The target is a site-specific integrase from Oceanospirillaceae, possibly a single domain of it.

Target sequence: MSSPFIQALRDHMRARHYSKRTEKTYIYWTIFYIRFNNLSHPNDLSSRDIVRFLEYLVVERNVTASTQKTALNALIYLHRQFLGWDEAQLQLGAFRRASKPKNSPLYCPVMKSKQYFAIYRESTCYAHT

Starting antibody Fv, numbered sequentially along each chain: VH: QVQLVQSGAEVKKPGASVKVSCKASGYNSNLRTTSWVRQAPGQGLEWMGVIFGPTNITYAQKLQGRVTMTTDTSTSTAYMELRSLRSDDTAVYYCARLHLDSMGVWGQGTTVTVSS VL: DIQMTQSPSSLSASVGDRVTITCRASEDIEDELSWYQQKPGKAPKLLIYAAERLFTGVPSRFSGSGSGTDFTLTISSLQPEDFATYYCQQDYKWFTFGQGTKLEIK

Predicted starting complex, target first:
Amino acid sequence: MSSPFIQALRDHMRARHYSKRTEKTYIYWTIFYIRFNNLSHPNDLSSRDIVRFLEYLVVERNVTASTQKTALNALIYLHRQFLGWDEAQLQLGAFRRASKPKNSPLYCPVMKSKQYFAIYRESTCYAHT
Amino acid sequence: QVQLVQSGAEVKKPGASVKVSCKASGYNSNLRTTSWVRQAPGQGLEWMGVIFGPTNITYAQKLQGRVTMTTDTSTSTAYMELRSLRSDDTAVYYCARLHLDSMGVWGQGTTVTVSS
Amino acid sequence: DIQMTQSPSSLSASVGDRVTITCRASEDIEDELSWYQQKPGKAPKLLIYAAERLFTGVPSRFSGSGSGTDFTLTISSLQPEDFATYYCQQDYKWFTFGQGTKLEIK
């Protein structure tokens, strides 16, 4: 198992009884976020960097609303639960939401922690056109 | 800029315990990701353990059972306690905040001397 | 545990020299290697992480290279302030430091 940081994150989720599917998803988004920030430790970044990443997913990667929500949930877990950031440190504010949903845009303005999961749906929106 | 300030030097007898503190200050002073490293006189660096989060602590196998590492988030302070001290525990003890899995910011060190 | 072996144990060099220090891992650690500089009486400082990435504020005369088991720290033009002991550290399977390389300026 590579990287003590990632192993510790896995162990933390397992101790809280998260499913293996959720574990793999959260690890994926955590690694992607770290790579997006040139291998910077999340504790050296700010909530603005989280917003930048989530907006990058929409603007540059054209992800679905479900995918962006999953990434948000993963990053909330990483910062809030694992790293112990408080609510003041993790104030994201408004940010650009994905508009490619299976549902109406009325669901997009409020990002809630839901059990929606979509690790790799790169063809999800294109496959249905 | 995060700065780490450690507690002062300690002199202990064999069999005693020592508790070293490491206080973070400055921007983003969270110590949820902290490692402890010691260095015996004239020797290299020896990893002691790591805290990746409030409930995720791993100790070096050599020290398992003798060391306890904790954090107090309200004061941005990490602690390392080493019990049943021996003369070969004489060292400078460092705390470090991680940059991922690399030790990016270090405390100034705390000298612990164990002598009979 | 993964063993980290540095070479040489010590060396002397002149200001302006190109200096190379090596670190060998006992098993493949990919790019999970860091380099530290420690001056006498001071805490170590991170120079290089992820084998080749320069840490913030580190002079560009420092560079790292390698992957797998063999890694190199290079100082392209040695300065007087580079007198120190250098440590490598793997972070593939927990943490292990090399024994150190003492660099003395002639």

All structures and binding effects described here come from computation, not from measurement.

## Trial 1: three positions in CDR-H3

Heavy L98P/L100F/D101F puts a proline and two aromatic rings into CDR-H3. The starting design has no reliable pose on the target, so the old residues have no assignable contacts. Benchmarked against the parent sequence (the best design so far), the variant is predicted to bind more weakly.

It also lacks a reliable pose, so contacts cannot explain the drop, and no single edit can be blamed. The edits are dropped.

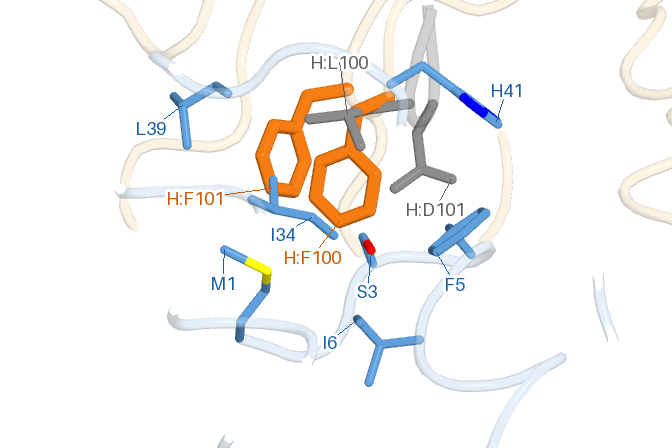
Heavy L100F/D101F near target S3, F5, I34, L39 and H41, with old side chains in gray, new ones in orange and target residues in blue. The close-ups each come from a single predicted structure, whose polar contacts are dashed; only those that persist from model to model count as bonds in the text.

## Trial 2: an aromatic residue in CDR-L3

Light F95I exchanges a ring for a branched aliphatic side chain, with the old residue's partners still unknown. What the edit does to predicted binding is weaken it.

The placement stays uncertain, leaving no structural account of the loss. Light F95 is retained.

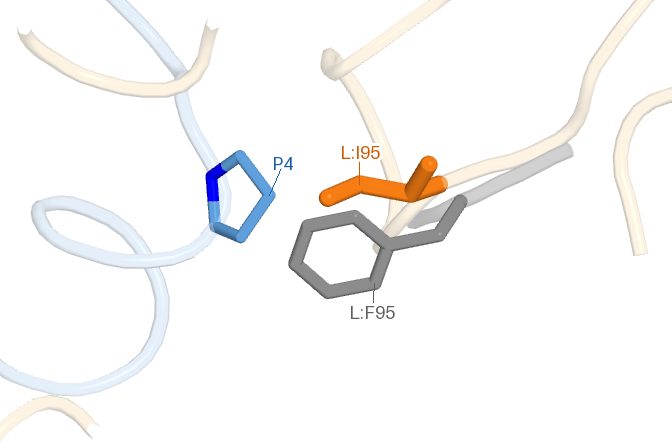
Light F95I beside target P4.

## Trial 3: a polar residue in CDR-H1

Heavy N28S shortens a polar side chain that has no established target contact. The variant's computed affinity stays about level with that of the parent sequence.

With neither version dependably docked, the tie says little about what this position needs. Heavy N28 stays.

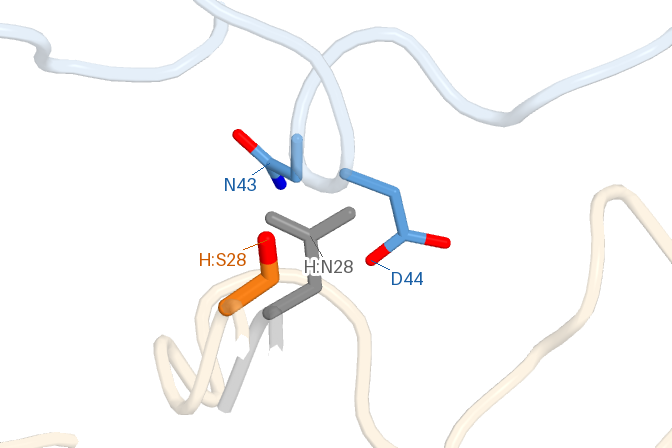
Heavy N28S near target N43 and D44, with the old binder laid onto the new pose.

## Trial 4: a polar residue in CDR-H2

Heavy N56S makes the same substitution in CDR-H2, again with no known contacts for the asparagine. Introduced into the binder, it gives a greatly improved predicted affinity.

The model now has a credible pose, in which heavy S56 rests against target F82. The smaller side chain may let the loop settle against this helical surface, although one contact hardly explains so large a gain. This variant becomes the parent sequence.

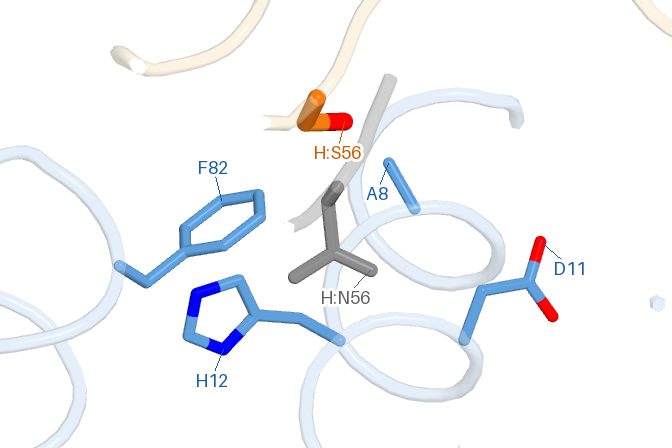
Heavy N56S among target A8, D11, H12 and F82.

## Trial 5: the CDR-H2 proline

Heavy P54V replaces a proline that lies against target G84. The result is modelled as a looser binder than the parent sequence.

Heavy V54 forms a backbone-to-backbone hydrogen bond with target F82, but neighboring heavy T55 loses its hydrogen bond to target H12. Unlike proline, valine has a backbone NH to donate, and the loop may rearrange to use it at the neighbor's expense. The proline is kept.

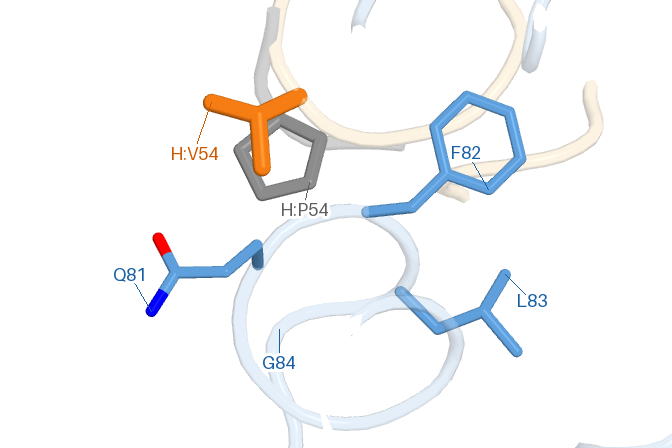
Heavy P54V next to target Q81, F82, L83 and G84.

## Trial 6: two charges in CDR-H1

Heavy N30D/T33R adds one negative and one positive side chain. In the parent sequence, heavy N30 only grazes target N43, while heavy T33 hydrogen-bonds to it. I'd call the pair a winner for predicted binding, by a wide margin.

Heavy D30 takes over the hydrogen bond to target N43 and also packs against it. Heavy R33 lies along target H41 and forms a salt bridge with target D44. Elsewhere, heavy N28 gains a hydrogen bond to target D44, and heavy P54 picks up target L83.

The likely benefit is a fuller polar network, with arginine supplying the reach and charge that threonine lacks. The two edits cannot be credited separately, and both are carried forward.

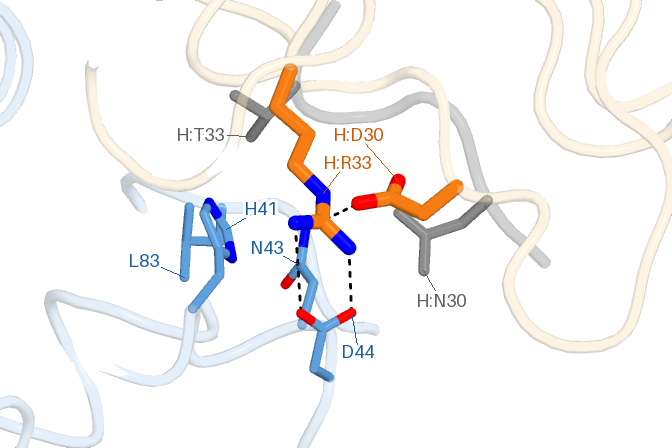
Heavy N30D/T33R with target H41, N43, D44 and L83.

## Trial 7: edits across three loops

Heavy P54I/H99W and light Y92K are made together. Heavy P54 sits against target L83 and G84, heavy H99 hydrogen-bonds to the backbone of target L39, and light Y92 covers target M1 and S2. Set against the parent sequence, the variant comes out lower in predicted binding.

Heavy I54 packs across target F82, L83 and G84 and makes the backbone bond seen with valine, while heavy T55 again loses its bond to target H12. Heavy W99 leans on target S40 without the histidine's hydrogen bond, and light K92 merely brushes target S2, S3 and P4. Light Y49 gains contact with target L39.

The added packing may not repay two lost side-chain hydrogen bonds and the lost tyrosine ring. None of the edits is kept.

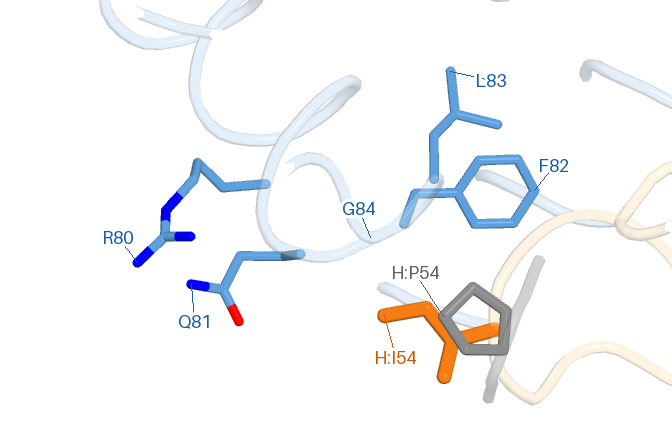
Heavy P54I alongside target R80, Q81, F82, L83 and G84.

## Trial 8: the proline with a different CDR-H1

Heavy P54V is now made with heavy D30 and R33 present, where the proline touches both target L83 and G84. What it does to computed binding is leave it about as it is.

The valine packs on target L83 and makes its backbone bond to target F82. Heavy T55 loses its bond to target H12, and heavy F52 and S56 lose their packing on target F82. The contacts do not show why this trade is now neutral, though the stronger CDR-H1 network may cushion it. Heavy P54 stays.

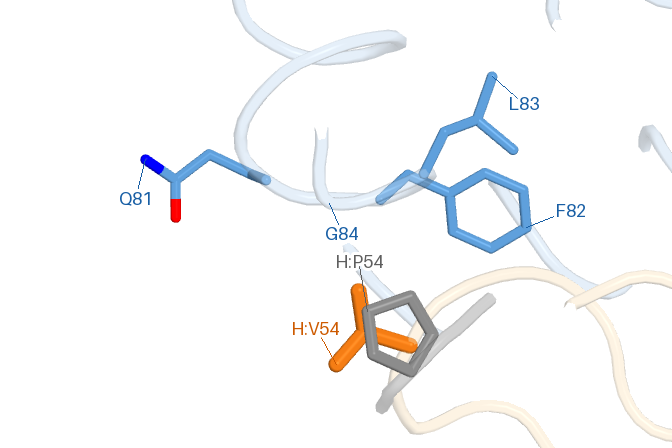
Heavy P54V with target Q81, F82, L83 and G84.

## Trial 9: a charge in CDR-H2

Heavy F52K replaces a ring that packs against target P4, F5, A8 and F82. The variant's predicted affinity sinks far below that of the parent sequence.

The binder no longer docks convincingly. These four target residues form a nonpolar patch, and burying a lysine there would probably strip water from its charge without offering a partner in return. The edit is dropped.

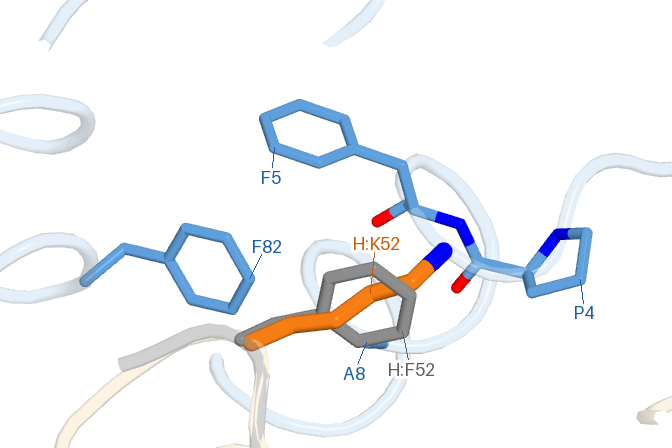
Heavy F52K near target P4, F5, A8 and F82, with the variant laid onto the earlier design's pose.

## Trial 10: CDR-H2 together with CDR-L3

Heavy F52M/T58H is combined with light D91F. Heavy F52 occupies the same nonpolar patch, heavy T58 has no consistent target contact, and light D91 lies against target P4. Together, the edits give an improved predicted affinity.

Heavy M52 keeps target P4, F5 and A8 but lets go of target F82, and heavy H58 also makes no lasting contact. Light F91 packs on both target P4 and Y116. Heavy D101 gains hydrogen bonds to target Y116, one involving backbone, and light D31 bonds to that tyrosine's backbone.

Methionine apparently preserves enough nonpolar cover, while a ring plausibly suits target P4 and Y116 better than a carboxylate does. No edit is isolated, so this remains an inference. All three enter the parent sequence.

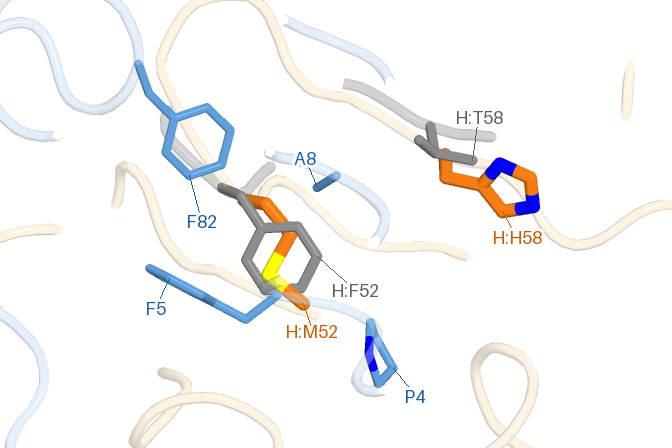
Heavy F52M/T58H, shown with target P4, F5, A8 and F82.

## Trial 11: an arginine in CDR-L2

Light R53H alters a residue that packs on target L39 but sits near the like charge of target R35. The resulting binder is expected to be about as tight as the parent sequence.

Light H53 has no persistent contact with the target. Relief of repulsion and loss of packing may roughly cancel. Light R53 remains.

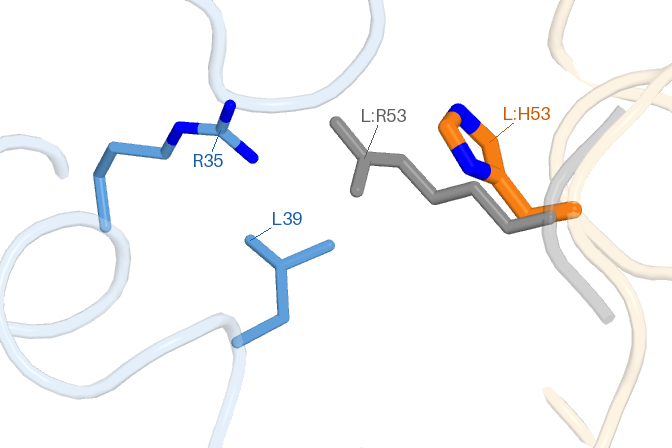
Light R53H near target R35 and L39.

## Trial 12: a hydroxyl in CDR-L3

Light Y92F removes the hydroxyl from a ring resting on target S2. I'd call it neutral for predicted binding.

Light F92 makes the same contact, suggesting that the ring provides the packing and the hydroxyl adds little. The tyrosine stays.

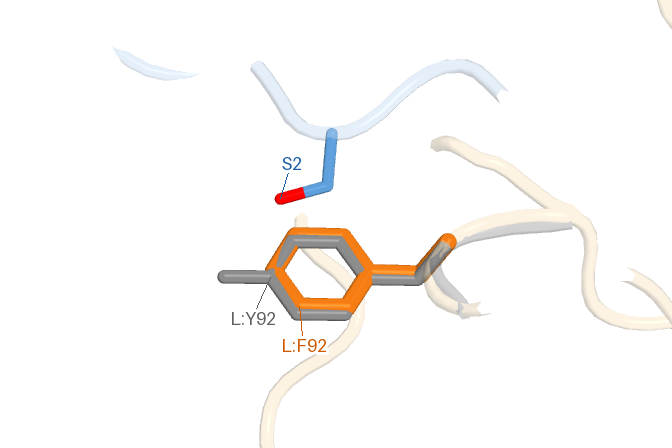
Light Y92F beside target S2.

## Trial 13: neighbors in CDR-H2

Heavy T55N/S56A changes two residues whose contacts are by now faint, heavy T55 with target H12 and R16, and heavy S56 with target A8, H12 and F82. Benchmarked against the parent sequence, the variant is predicted to bind far more weakly.

Neither new residue holds a stable contact. Heavy P54 comes off target L83, and in CDR-H3, heavy H99 loses its bond to target L39 and heavy D101 its backbone bond to target Y116.

Such distant losses suggest that the threonine and serine help set the loop's shape and the seating of the whole binder. Light contact does not make a residue dispensable, and both are retained.

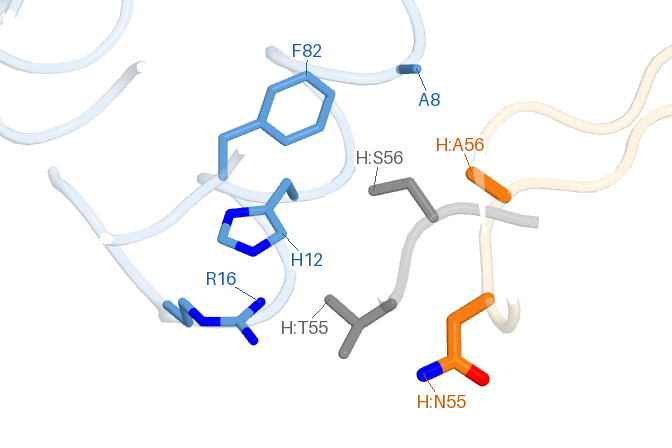
Heavy T55N/S56A near target A8, H12, R16 and F82.

## Trial 14: the CDR-H3 leucine

Heavy L100F enlarges a side chain nestled among target F5, I34, L39, S40, H41 and F117. Its modelled effect on binding is to weaken it.

The ring keeps target F5, I34 and F117 but loses the loop from L39 to H41. Heavy H99 and D101 lose their hydrogen bonds to target L39 and Y116 respectively, although light E32 gains packing on target S3.

The pocket probably fits leucine closely, so that a larger, flat ring displaces CDR-H3 and its polar contacts. Heavy L100 is kept.

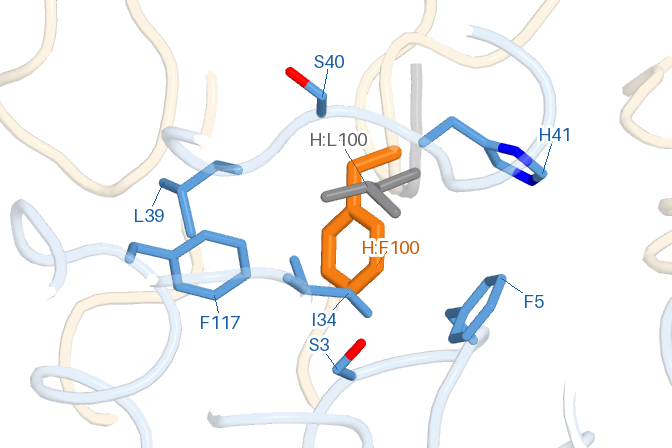
Heavy L100F among target S3, F5, I34, L39, S40, H41 and F117.

## Trial 15: CDR-H1 together with CDR-H2

Heavy R33F/M52F/S56N changes the arginine that engages target H41 and D44, the methionine on target P4, F5 and A8, and the serine skimming target A8, H12 and F82. The variant's computed affinity falls well below that of the parent sequence, by a large margin.

Heavy F33 packs on target F82 and L83, giving up the salt bridge, and heavy N28 and D30 lose their hold on target D44 and N43. Heavy F52 matches the methionine's contacts, and heavy N56 hydrogen-bonds to target D11. Heavy L100 adds packing on target Y116, as does light Y49 on target L39.

Collapse of the CDR-H1 polar network is a likely cause, but undoing the favorable edit of trial 4 may also contribute. All three edits are dropped.

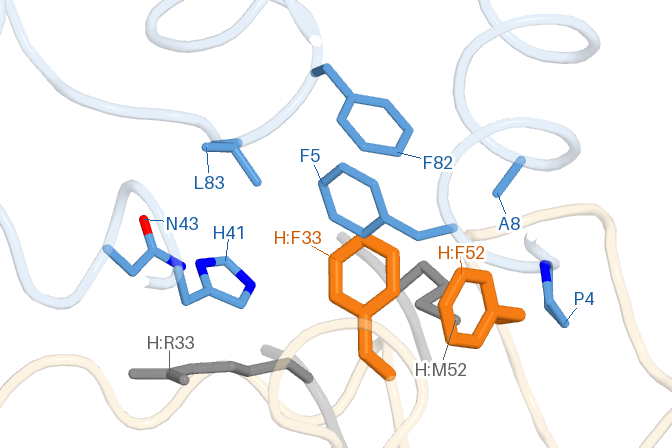
Heavy R33F/M52F with target P4, F5, A8, H41, N43, F82 and L83.

## The resulting design

The best design comes from trial 10 and carries heavy N30D/T33R/F52M/N56S/T58H and light D91F. It has a confidently modelled interface and is predicted to bind far better than the starting design.

Final sequence: VH: QVQLVQSGAEVKKPGASVKVSCKASGYNSDLRRTSWVRQAPGQGLEWMGVIMGPTSIHYAQKLQGRVTMTTDTSTSTAYMELRSLRSDDTAVYYCARLHLDSMGVWGQGTTVTVSS VL: DIQMTQSPSSLSASVGDRVTITCRASEDIEDELSWYQQKPGKAPKLLIYAAERLFTGVPSRFSGSGSGTDFTLTISSLQPEDFATYYCQQFYKWFTFGQGTKLEIK

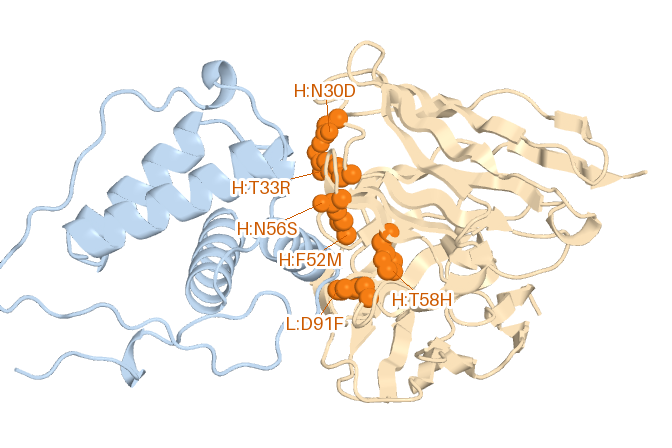
The whole final complex, with the target in pale blue, the binder in pale orange and side chains that differ from the start as orange spheres.

## What this target wants

The predictions favor nonpolar cover over target P4, F5 and A8, supplied by methionine or phenylalanine at heavy 52, with light F91, W94 and F95 gathered on target P4. They favor leucine at heavy 100 for the pocket lined by target F5, I34, L39 and F117. Beside it, heavy H99 bonds to the target L39 backbone, while heavy D101 and light D31 bond to target Y116.

Target N43 and D44 appear to want polar partners, namely heavy N28, D30 and the long, positive R33. In CDR-H2, the predictions favor serine at heavy 56 beside heavy T55, and nothing tried improves on heavy P54. Light 53 tolerates histidine, and light 92 accepts either tyrosine or phenylalanine.

The predictions argue against lysine at heavy 52, phenylalanine at heavy 100, changing heavy T55 and S56 together, and trading established hydrogen bonds or the salt bridge for extra hydrophobic contact.